Scientist: A tryptophan, with its broad aromatic ring, sits on a helix of our target, a TPR_REGION domain-containing protein from Bilateria. The target sequence is: MPIIFKILRVAAEKCSYNGPLWNNIGMCFFSKGKYVAAISCLKKAIYLCPLDWKINFNLGLVHYAMQQYASAYHFFSSAVNLNPRSSIVYMALAVILTSLNDPINARKAYEKAILLDKNSTPQLYLNFALFEAKQGNSDKAMEYLKQFENMKRKNFILPQVCHCLKSLLSKNQNCRYSHRLNSAHVV

The starting design, a 69-residue minibinder, is: MFSDDMSDDELLEAFKEFFKEEFGEEVIEMYKEENEGLSDEEVVEEFFENFKEVFGSENLKELLKYFLE

Computed backbone of the complex, before any changes:
Amino acid sequence: MPIIFKILRVAAEKCSYNGPLWNNIGMCFFSKGKYVAAISCLKKAIYLCPLDWKINFNLGLVHYAMQQYASAYHFFSSAVNLNPRSSIVYMALAVILTSLNDPINARKAYEKAILLDKNSTPQLYLNFALFEAKQGNSDKAMEYLKQFENMKRKNFILPQVCHCLKSLLSKNQNCRYSHRLNSAHVV
Amino acid sequence: MFSDDMSDDELLEAFKEFFKEEFGEEVIEMYKEENEGLSDEEVVEEFFENFKEVFGSENLKELLKYFLE
């Protein structure tokens, strides 16, 4: 084996280990709300493992939490390009497109996420219901909420969010949890 | 040198070397864009305090040993 290939293989193995390490450090900072530190660590991780869609996805999450929606869109798009069969990445893309006031493409991304969803992910249907409610499509919002509720027989994650959504869909009422609805998008 | 009884000042000096090698000036400038009015040294010290808050002094010492040794 040529020495050059051995050196490249050893470098690849070392980069692979440190990439996940930096990713985990970054996500620890993210969980503590230290977003600039999280980004700094995740950028080290992506430099070491540039083709890892999960690191791109995590960078998208941090930028989204900082309300840097254009940056979040960039990283979620990169994650889609690296793993085009991931339902969760399309859901994240849909959430960010909603934040960028692009509801046409947000709906397309939600529909793609449903098409790819092999596990009947409840959060996807809740997020899509919230999206359609924001667009004024009460019938579609109720349809997706019903699908979410059919999946809930094991656990309800956010009963207050579900109650607030039902109140919004029945009319133009003052929901005390409207801020929680806006922050209920979970990727 | 990493000893069992390193002072906070000694740990900070090791952290400054680690920061220079792993993050550098680009990270300082990015941090200043979000946190106005800080000197370069103050940015590095805030990173040091953030690392200590997340990991604790003992785990931070082990992390620094891993990257500097």

Colleague: The structures and changes in binding all come from computation, not measurement. Each design is compared with the baseline, the best so far, and only an improvement replaces it. Mutations are always in the binder.

Scientist: Tell me whether methionine 30 to valine affects binding.

Colleague: It isn't predicted to. This shortens a side chain on the binder's second helix, but neither version settles into a reliable position on the target, so there are no contacts to compare.

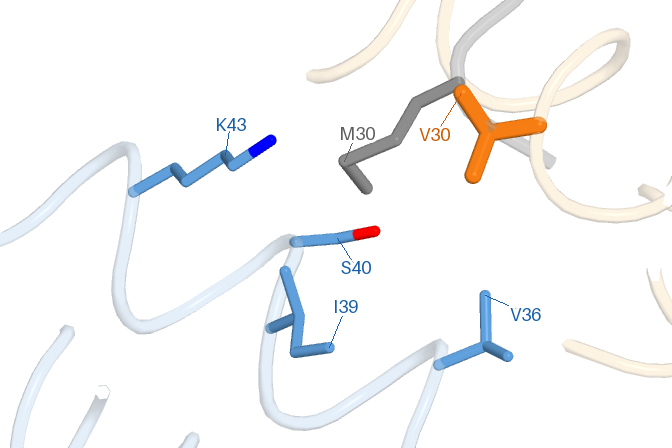
Methionine 30 to valine near target Val36, Ile39 and Ser40, with the old side chain gray, the new one orange and target residues blue. Throughout, dashed lines are the polar contacts of just the one model drawn; the discussion ignores those that don't recur across predictions.

Scientist: Is asparagine 50 to tryptophan, with leucine 63 to isoleucine, likely to strengthen binding?

Colleague: No, predicted binding weakens. The third helix gains a bulky ring and the fourth a differently branched side chain. The binder's placement remains uncertain, so contacts can't explain the decline.

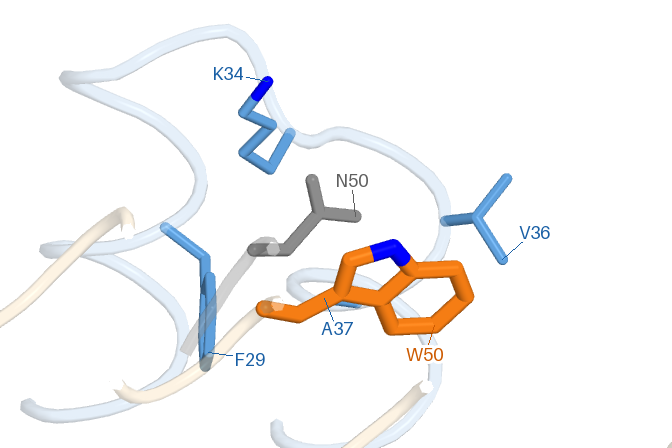
Asparagine 50 to tryptophan near target Phe29, Lys34 and Ala37.

Scientist: With phenylalanine 47 to tyrosine, is binding tightened or loosened?

Colleague: Greatly tightened, by the look of the prediction. The binder now has a defined position. Its Tyr47, on the third helix, rests against target Ala37 and Ser40 and hydrogen-bonds to that serine. The added hydroxyl plausibly helps fix the orientation. This becomes the baseline.

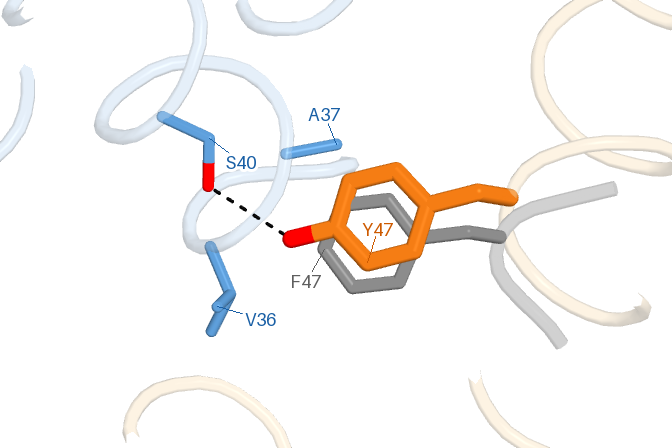
Phenylalanine 47 to tyrosine near target Ala37 and Ser40.

Scientist: Rank glutamate 46 to lysine, plus asparagine 50 to aspartate, against the baseline.

Colleague: The variant is predicted to bind far more strongly, and both mutations carry forward. On the third helix, Asn50 only grazes target Phe29 and Lys34, whereas negatively charged Asp50 forms a salt bridge with Lys34. Binder Val27 also comes to touch target Ser40. Position 46 has no lasting contact either way, which makes the bridge the likelier cause, though the mutations aren't separated.

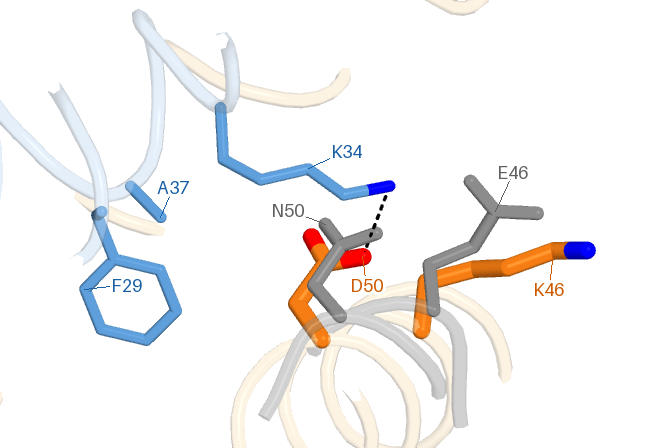
Asparagine 50 to aspartate and glutamate 46 to lysine near target Lys34.

Scientist: Tell me whether glutamate 22 to glutamine, with valine 54 to glutamate, affects binding.

Colleague: It seems to: predicted binding weakens sharply. On the first helix, neutral Gln22 keeps a backbone hydrogen bond to target Lys44 but loses the salt bridge. On the third, Glu54 gains a bridge to target Lys32, yet puts charge against target Cys28 and Phe29, where valine offers a nonpolar surface. Either could be costly.

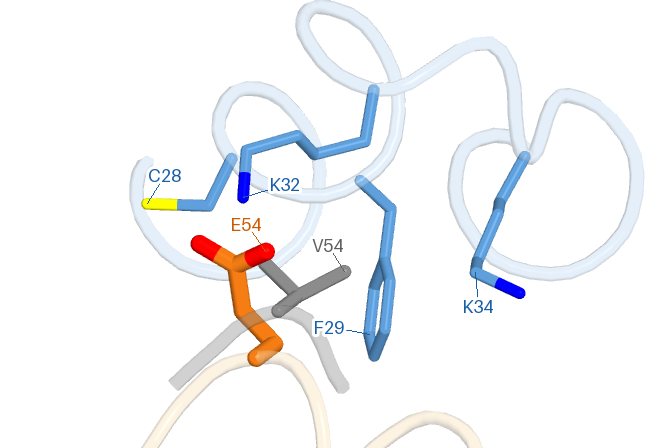
Valine 54 to glutamate near target Cys28, Phe29 and Lys32.

Scientist: Is tyrosine 31 to leucine, with glutamate 53 to methionine, likely to strengthen binding?

Colleague: No, the model makes it much weaker. Tyr31, on the second helix, lies against target Val36, which leucine hardly reaches. Met53, on the third, touches target Lys34 but cannot reproduce glutamate's salt bridge. Both losses may matter.

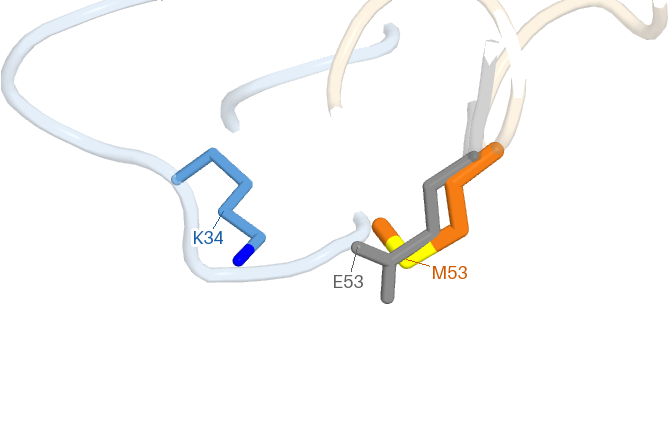
Glutamate 53 to methionine beside target Lys34.

Scientist: With phenylalanine 23 to tyrosine and glutamate 53 to tryptophan, is binding tightened or loosened?

Colleague: Greatly loosened in the prediction, and the binder's position becomes uncertain. In the baseline, loop residue Phe23 nestles against target Trp22 and Ser40, where a hydroxyl might not fit. Tryptophan also removes the charge that pairs with target Lys34.

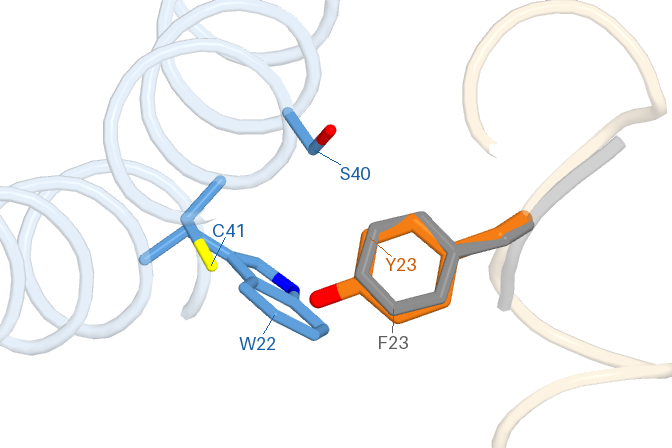
Phenylalanine 23 to tyrosine near target Trp22 and Ser40, with the variant laid onto the earlier design's pose.

Scientist: Rank tyrosine 47 to phenylalanine, plus aspartate 50 to asparagine, against the baseline.

Colleague: The baseline is predicted to bind far more strongly. These reversions keep contact with target Ala37 and Lys34 but give up the hydrogen bond to target Ser40 and Asp50's salt bridge. Binder Glu22 also loses its backbone bond to target Lys44. Evidently Lys46, still present in the binder, can't sustain the earlier gains alone.

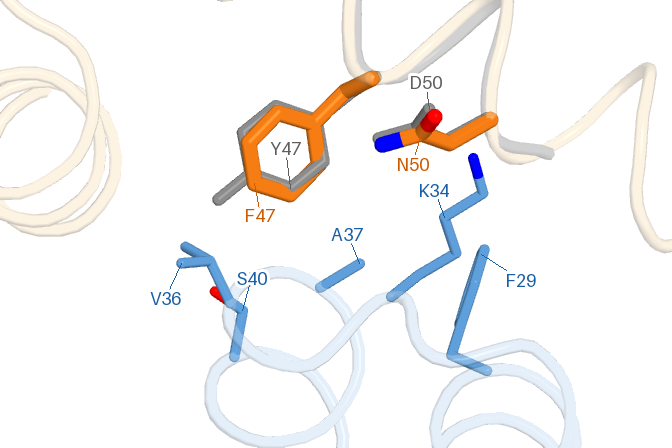
Tyrosine 47 to phenylalanine and aspartate 50 to asparagine near target Lys34, Ala37 and Ser40.

Scientist: Tell me whether phenylalanine 55 to leucine affects binding.

Colleague: It seems to: modelled binding weakens. Phe55, on the third helix, covers target Ile25, Cys28 and Phe29. Leucine leaves that patch and merely brushes target Met1. Being hydrophobic apparently isn't enough without the ring's reach and breadth.

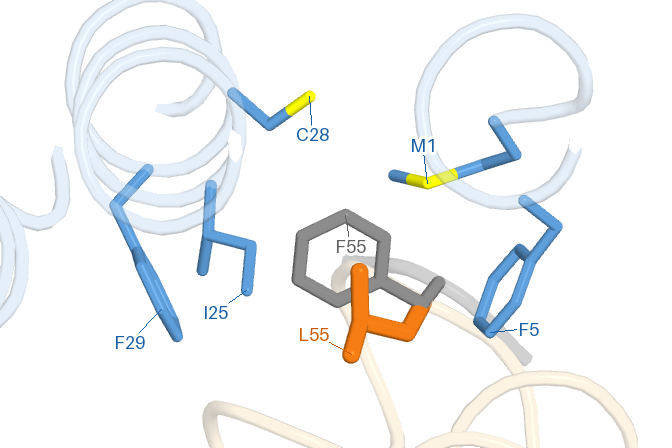
Phenylalanine 55 to leucine near target Met1, Ile25, Cys28 and Phe29.

Scientist: Is valine 27 to aspartate, with methionine 30 to leucine, likely to strengthen binding?

Colleague: Yes, the prediction improves, and this becomes the baseline. Both lie on the second helix. Asp27 hydrogen-bonds to target Ser40, which valine simply touches. Met30 meets target Ile39 and Ser40, while Leu30 sits against Val36 and Ile39. Polar now faces polar and nonpolar faces nonpolar, which may explain their joint gain.

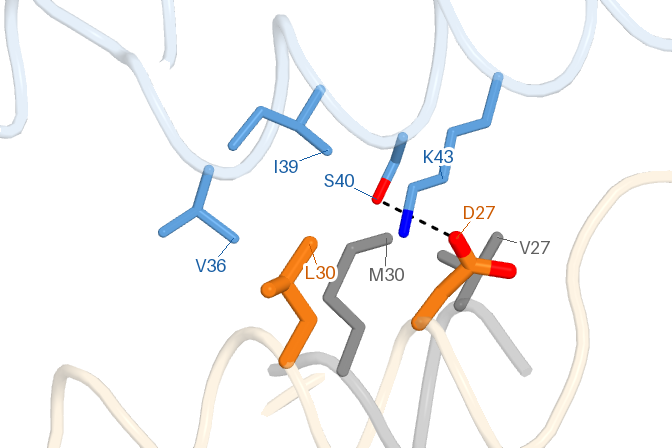
Methionine 30 to leucine and valine 27 to aspartate near target Val36, Ile39 and Ser40.

Scientist: With glutamate 34 to leucine and phenylalanine 51 to leucine, is binding tightened or loosened?

Colleague: Much looser, as modelled, with no dependable placement left. In the baseline, Glu34 on the second helix contacts target Val36 and Met66, and Phe51 on the third meets target Phe29. Losing that aromatic pairing could hurt, but I can't apportion the effect.

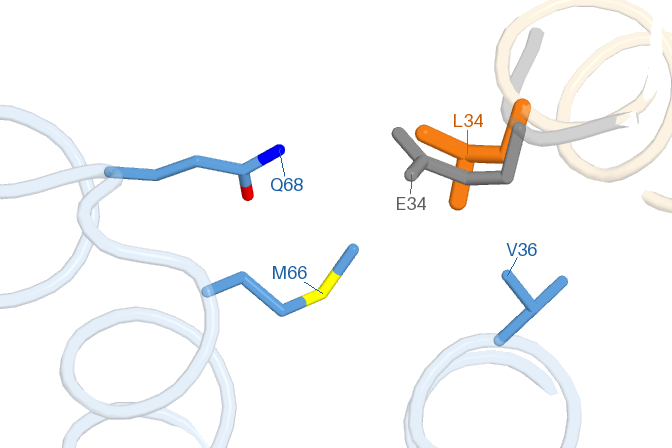
Glutamate 34 to leucine near target Val36 and Met66.

Scientist: Rank aspartate 27 to isoleucine against the baseline.

Colleague: The baseline has the stronger predicted binding. Isoleucine still touches target Ser40 but cannot hydrogen-bond through its side chain. That suggests the bond is useful in this setting, though isoleucine's bulk may also count.

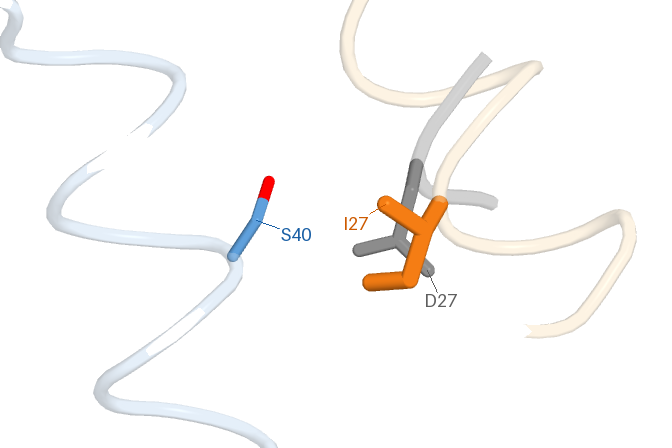
Aspartate 27 to isoleucine beside target Ser40.

Scientist: Tell me whether leucine 30 to lysine affects binding.

Colleague: It seems to: computed binding weakens. Lysine keeps contact with target Val36 but loses Ile39. A charged tip is probably a poor match for those two nonpolar residues.

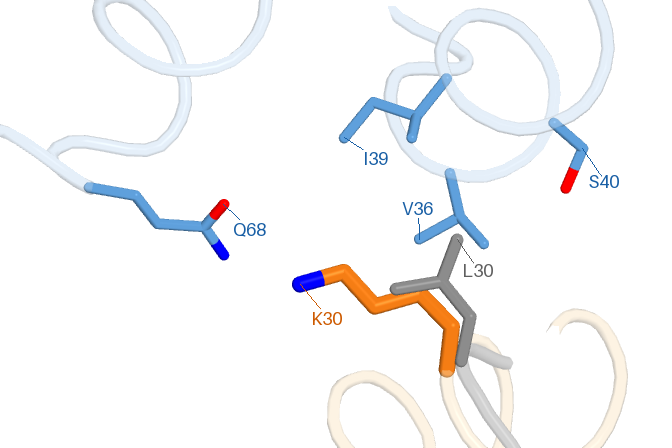
Leucine 30 to lysine near target Val36 and Ile39.

Scientist: Is aspartate 27 to valine, with tyrosine 47 to phenylalanine, likely to strengthen binding?

Colleague: No, it's predicted to be about neutral, although both hydrogen bonds to target Ser40 give way to simple packing. Binder Phe51 gains target Trp22 and Ile25, while binder Glu22, Phe23 and Leu30 lose some contacts. The rearrangement may compensate, so those bonds aren't indispensable in every setting. The baseline stays.

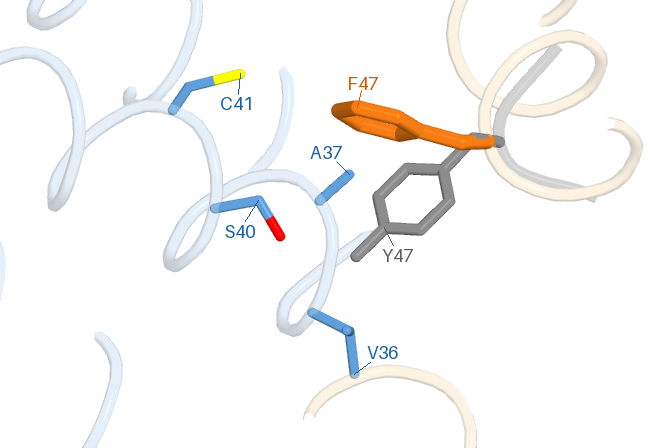
Tyrosine 47 to phenylalanine near target Ala37 and Ser40.

Scientist: With tyrosine 31 to leucine alone, is binding tightened or loosened?

Colleague: Loosened, going by the model. Leucine does reach target Val36 here, but binder Glu34 loses target Met66, and binder Lys46 comes near the like charge of target Lys34. The larger tyrosine may help hold the binder at a favorable angle.

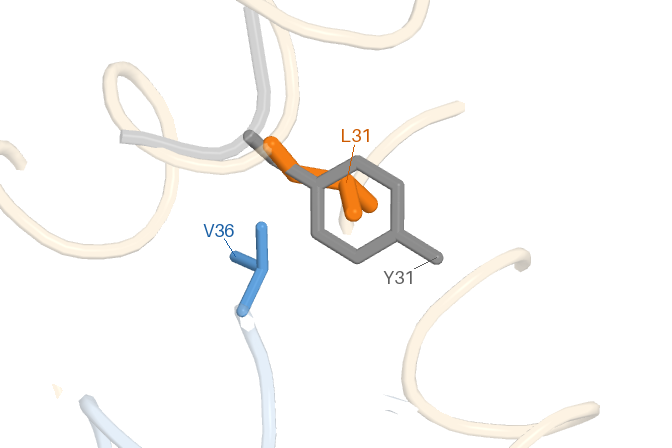
Tyrosine 31 to leucine beside target Val36.

Scientist: Rank leucine 30 to methionine, plus glutamate 34 to phenylalanine, against the baseline.

Colleague: Their predicted binding looks equivalent, so the baseline stays. Met30 keeps target Val36 and Ile39 and adds Ser40. Phe34 touches target Val36 and Met66, just as glutamate does. Unless the effects cancel, position 34 doesn't seem to need its charge.

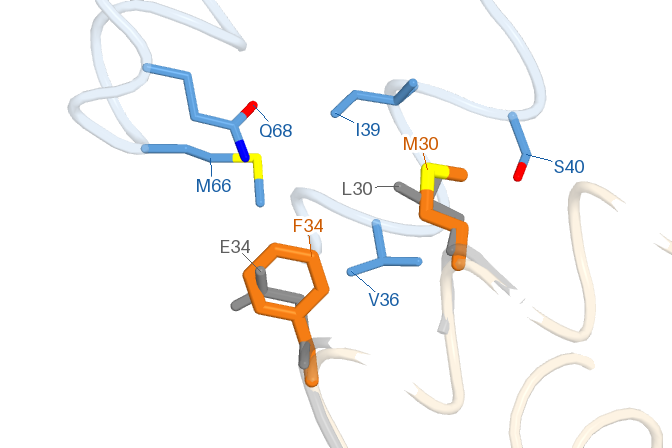
Leucine 30 to methionine and glutamate 34 to phenylalanine near target Val36, Ile39 and Met66.

Scientist: Tell me whether phenylalanine 18 to tyrosine, with glutamate 22 to proline, affects binding.

Colleague: It seems to: predicted binding falls steeply. On the first helix, Tyr18 keeps target Trp22 and adds Lys44, but Pro22 loses all of glutamate's contacts, including both bonds to Lys44. Binder Phe23 also leaves target Trp22 and Ser40. Proline tends to disrupt helices, making it the likelier cause, though it isn't tested alone.

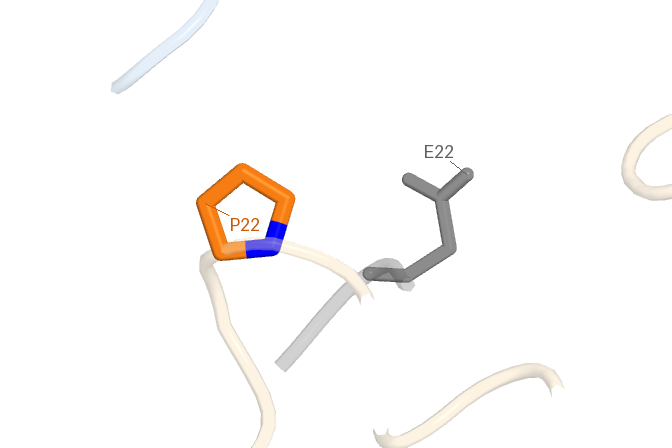
Glutamate 22 to proline, with the old binder laid onto the new pose and no target residue near enough to draw.

Scientist: Is phenylalanine 23 to valine, with leucine 63 to arginine, likely to strengthen binding?

Colleague: No, it's expected to be far weaker, and the binder has no clear position. Valine is probably too small to span target Trp22, Ser40 and Lys44 as Phe23 does. Arginine brings charge to the fourth helix where Leu63 meets nonpolar target Ile25. Either might unseat the binder.

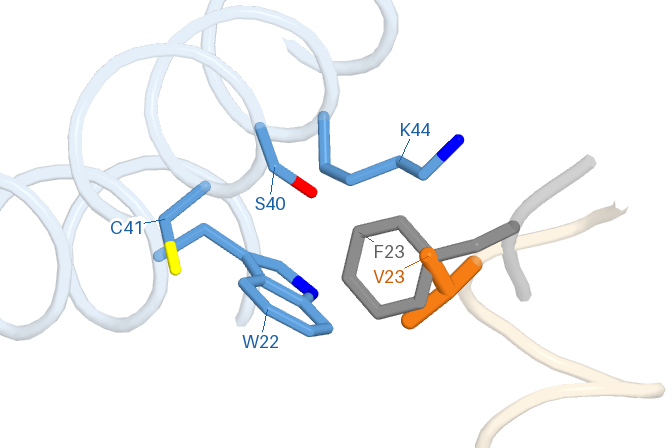
Phenylalanine 23 to valine near target Trp22, Ser40 and Lys44.

Scientist: Which design comes out best overall?

Colleague: The one carrying Asp27, Leu30, Lys46, Tyr47 and Asp50. It has a confidently modelled interface and far stronger predicted binding than the start. Its sequence is: MFSDDMSDDELLEAFKEFFKEEFGEEDIELYKEENEGLSDEEVVEKYFEDFKEVFGSENLKELLKYFLE

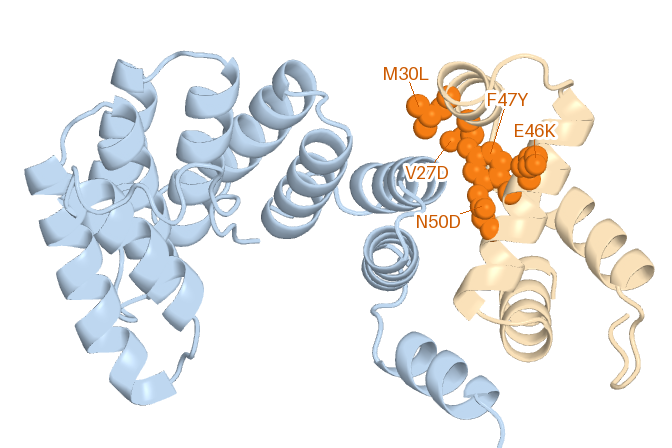
The final complex, with the target pale blue, the binder pale orange and side chains that differ from the start as orange spheres.

Scientist: So what does this target want from a binder?

Colleague: The predictions favor nonpolar packing combined with well-placed polar partners. Binder Phe18, Phe23 and Phe67 surround target Trp22, while binder Phe51, Val54, Phe55 and Leu63 cover target Ile25, Cys28 and Phe29. Binder Tyr66 hydrogen-bonds to target Asn18, though neither it nor Phe67 is varied. Against target Val36 and Ile39, the binder does best with leucine or perhaps methionine at 30, and tyrosine at 31.

Acidic side chains at binder positions 22, 50 and 53 pair with target Lys44 and Lys34, though that evidence comes from double mutations. Binder Asp27 and Tyr47 suit target Ser40, but valine and phenylalanine together do about as well.

The predictions argue against shrinking the binder's Tyr31 or Phe55, or putting isoleucine at 27 or lysine at 30. More tentatively, avoid replacing its Phe23 or Phe51, removing the acids that face the target's lysines, or adding charge at 54 or 63.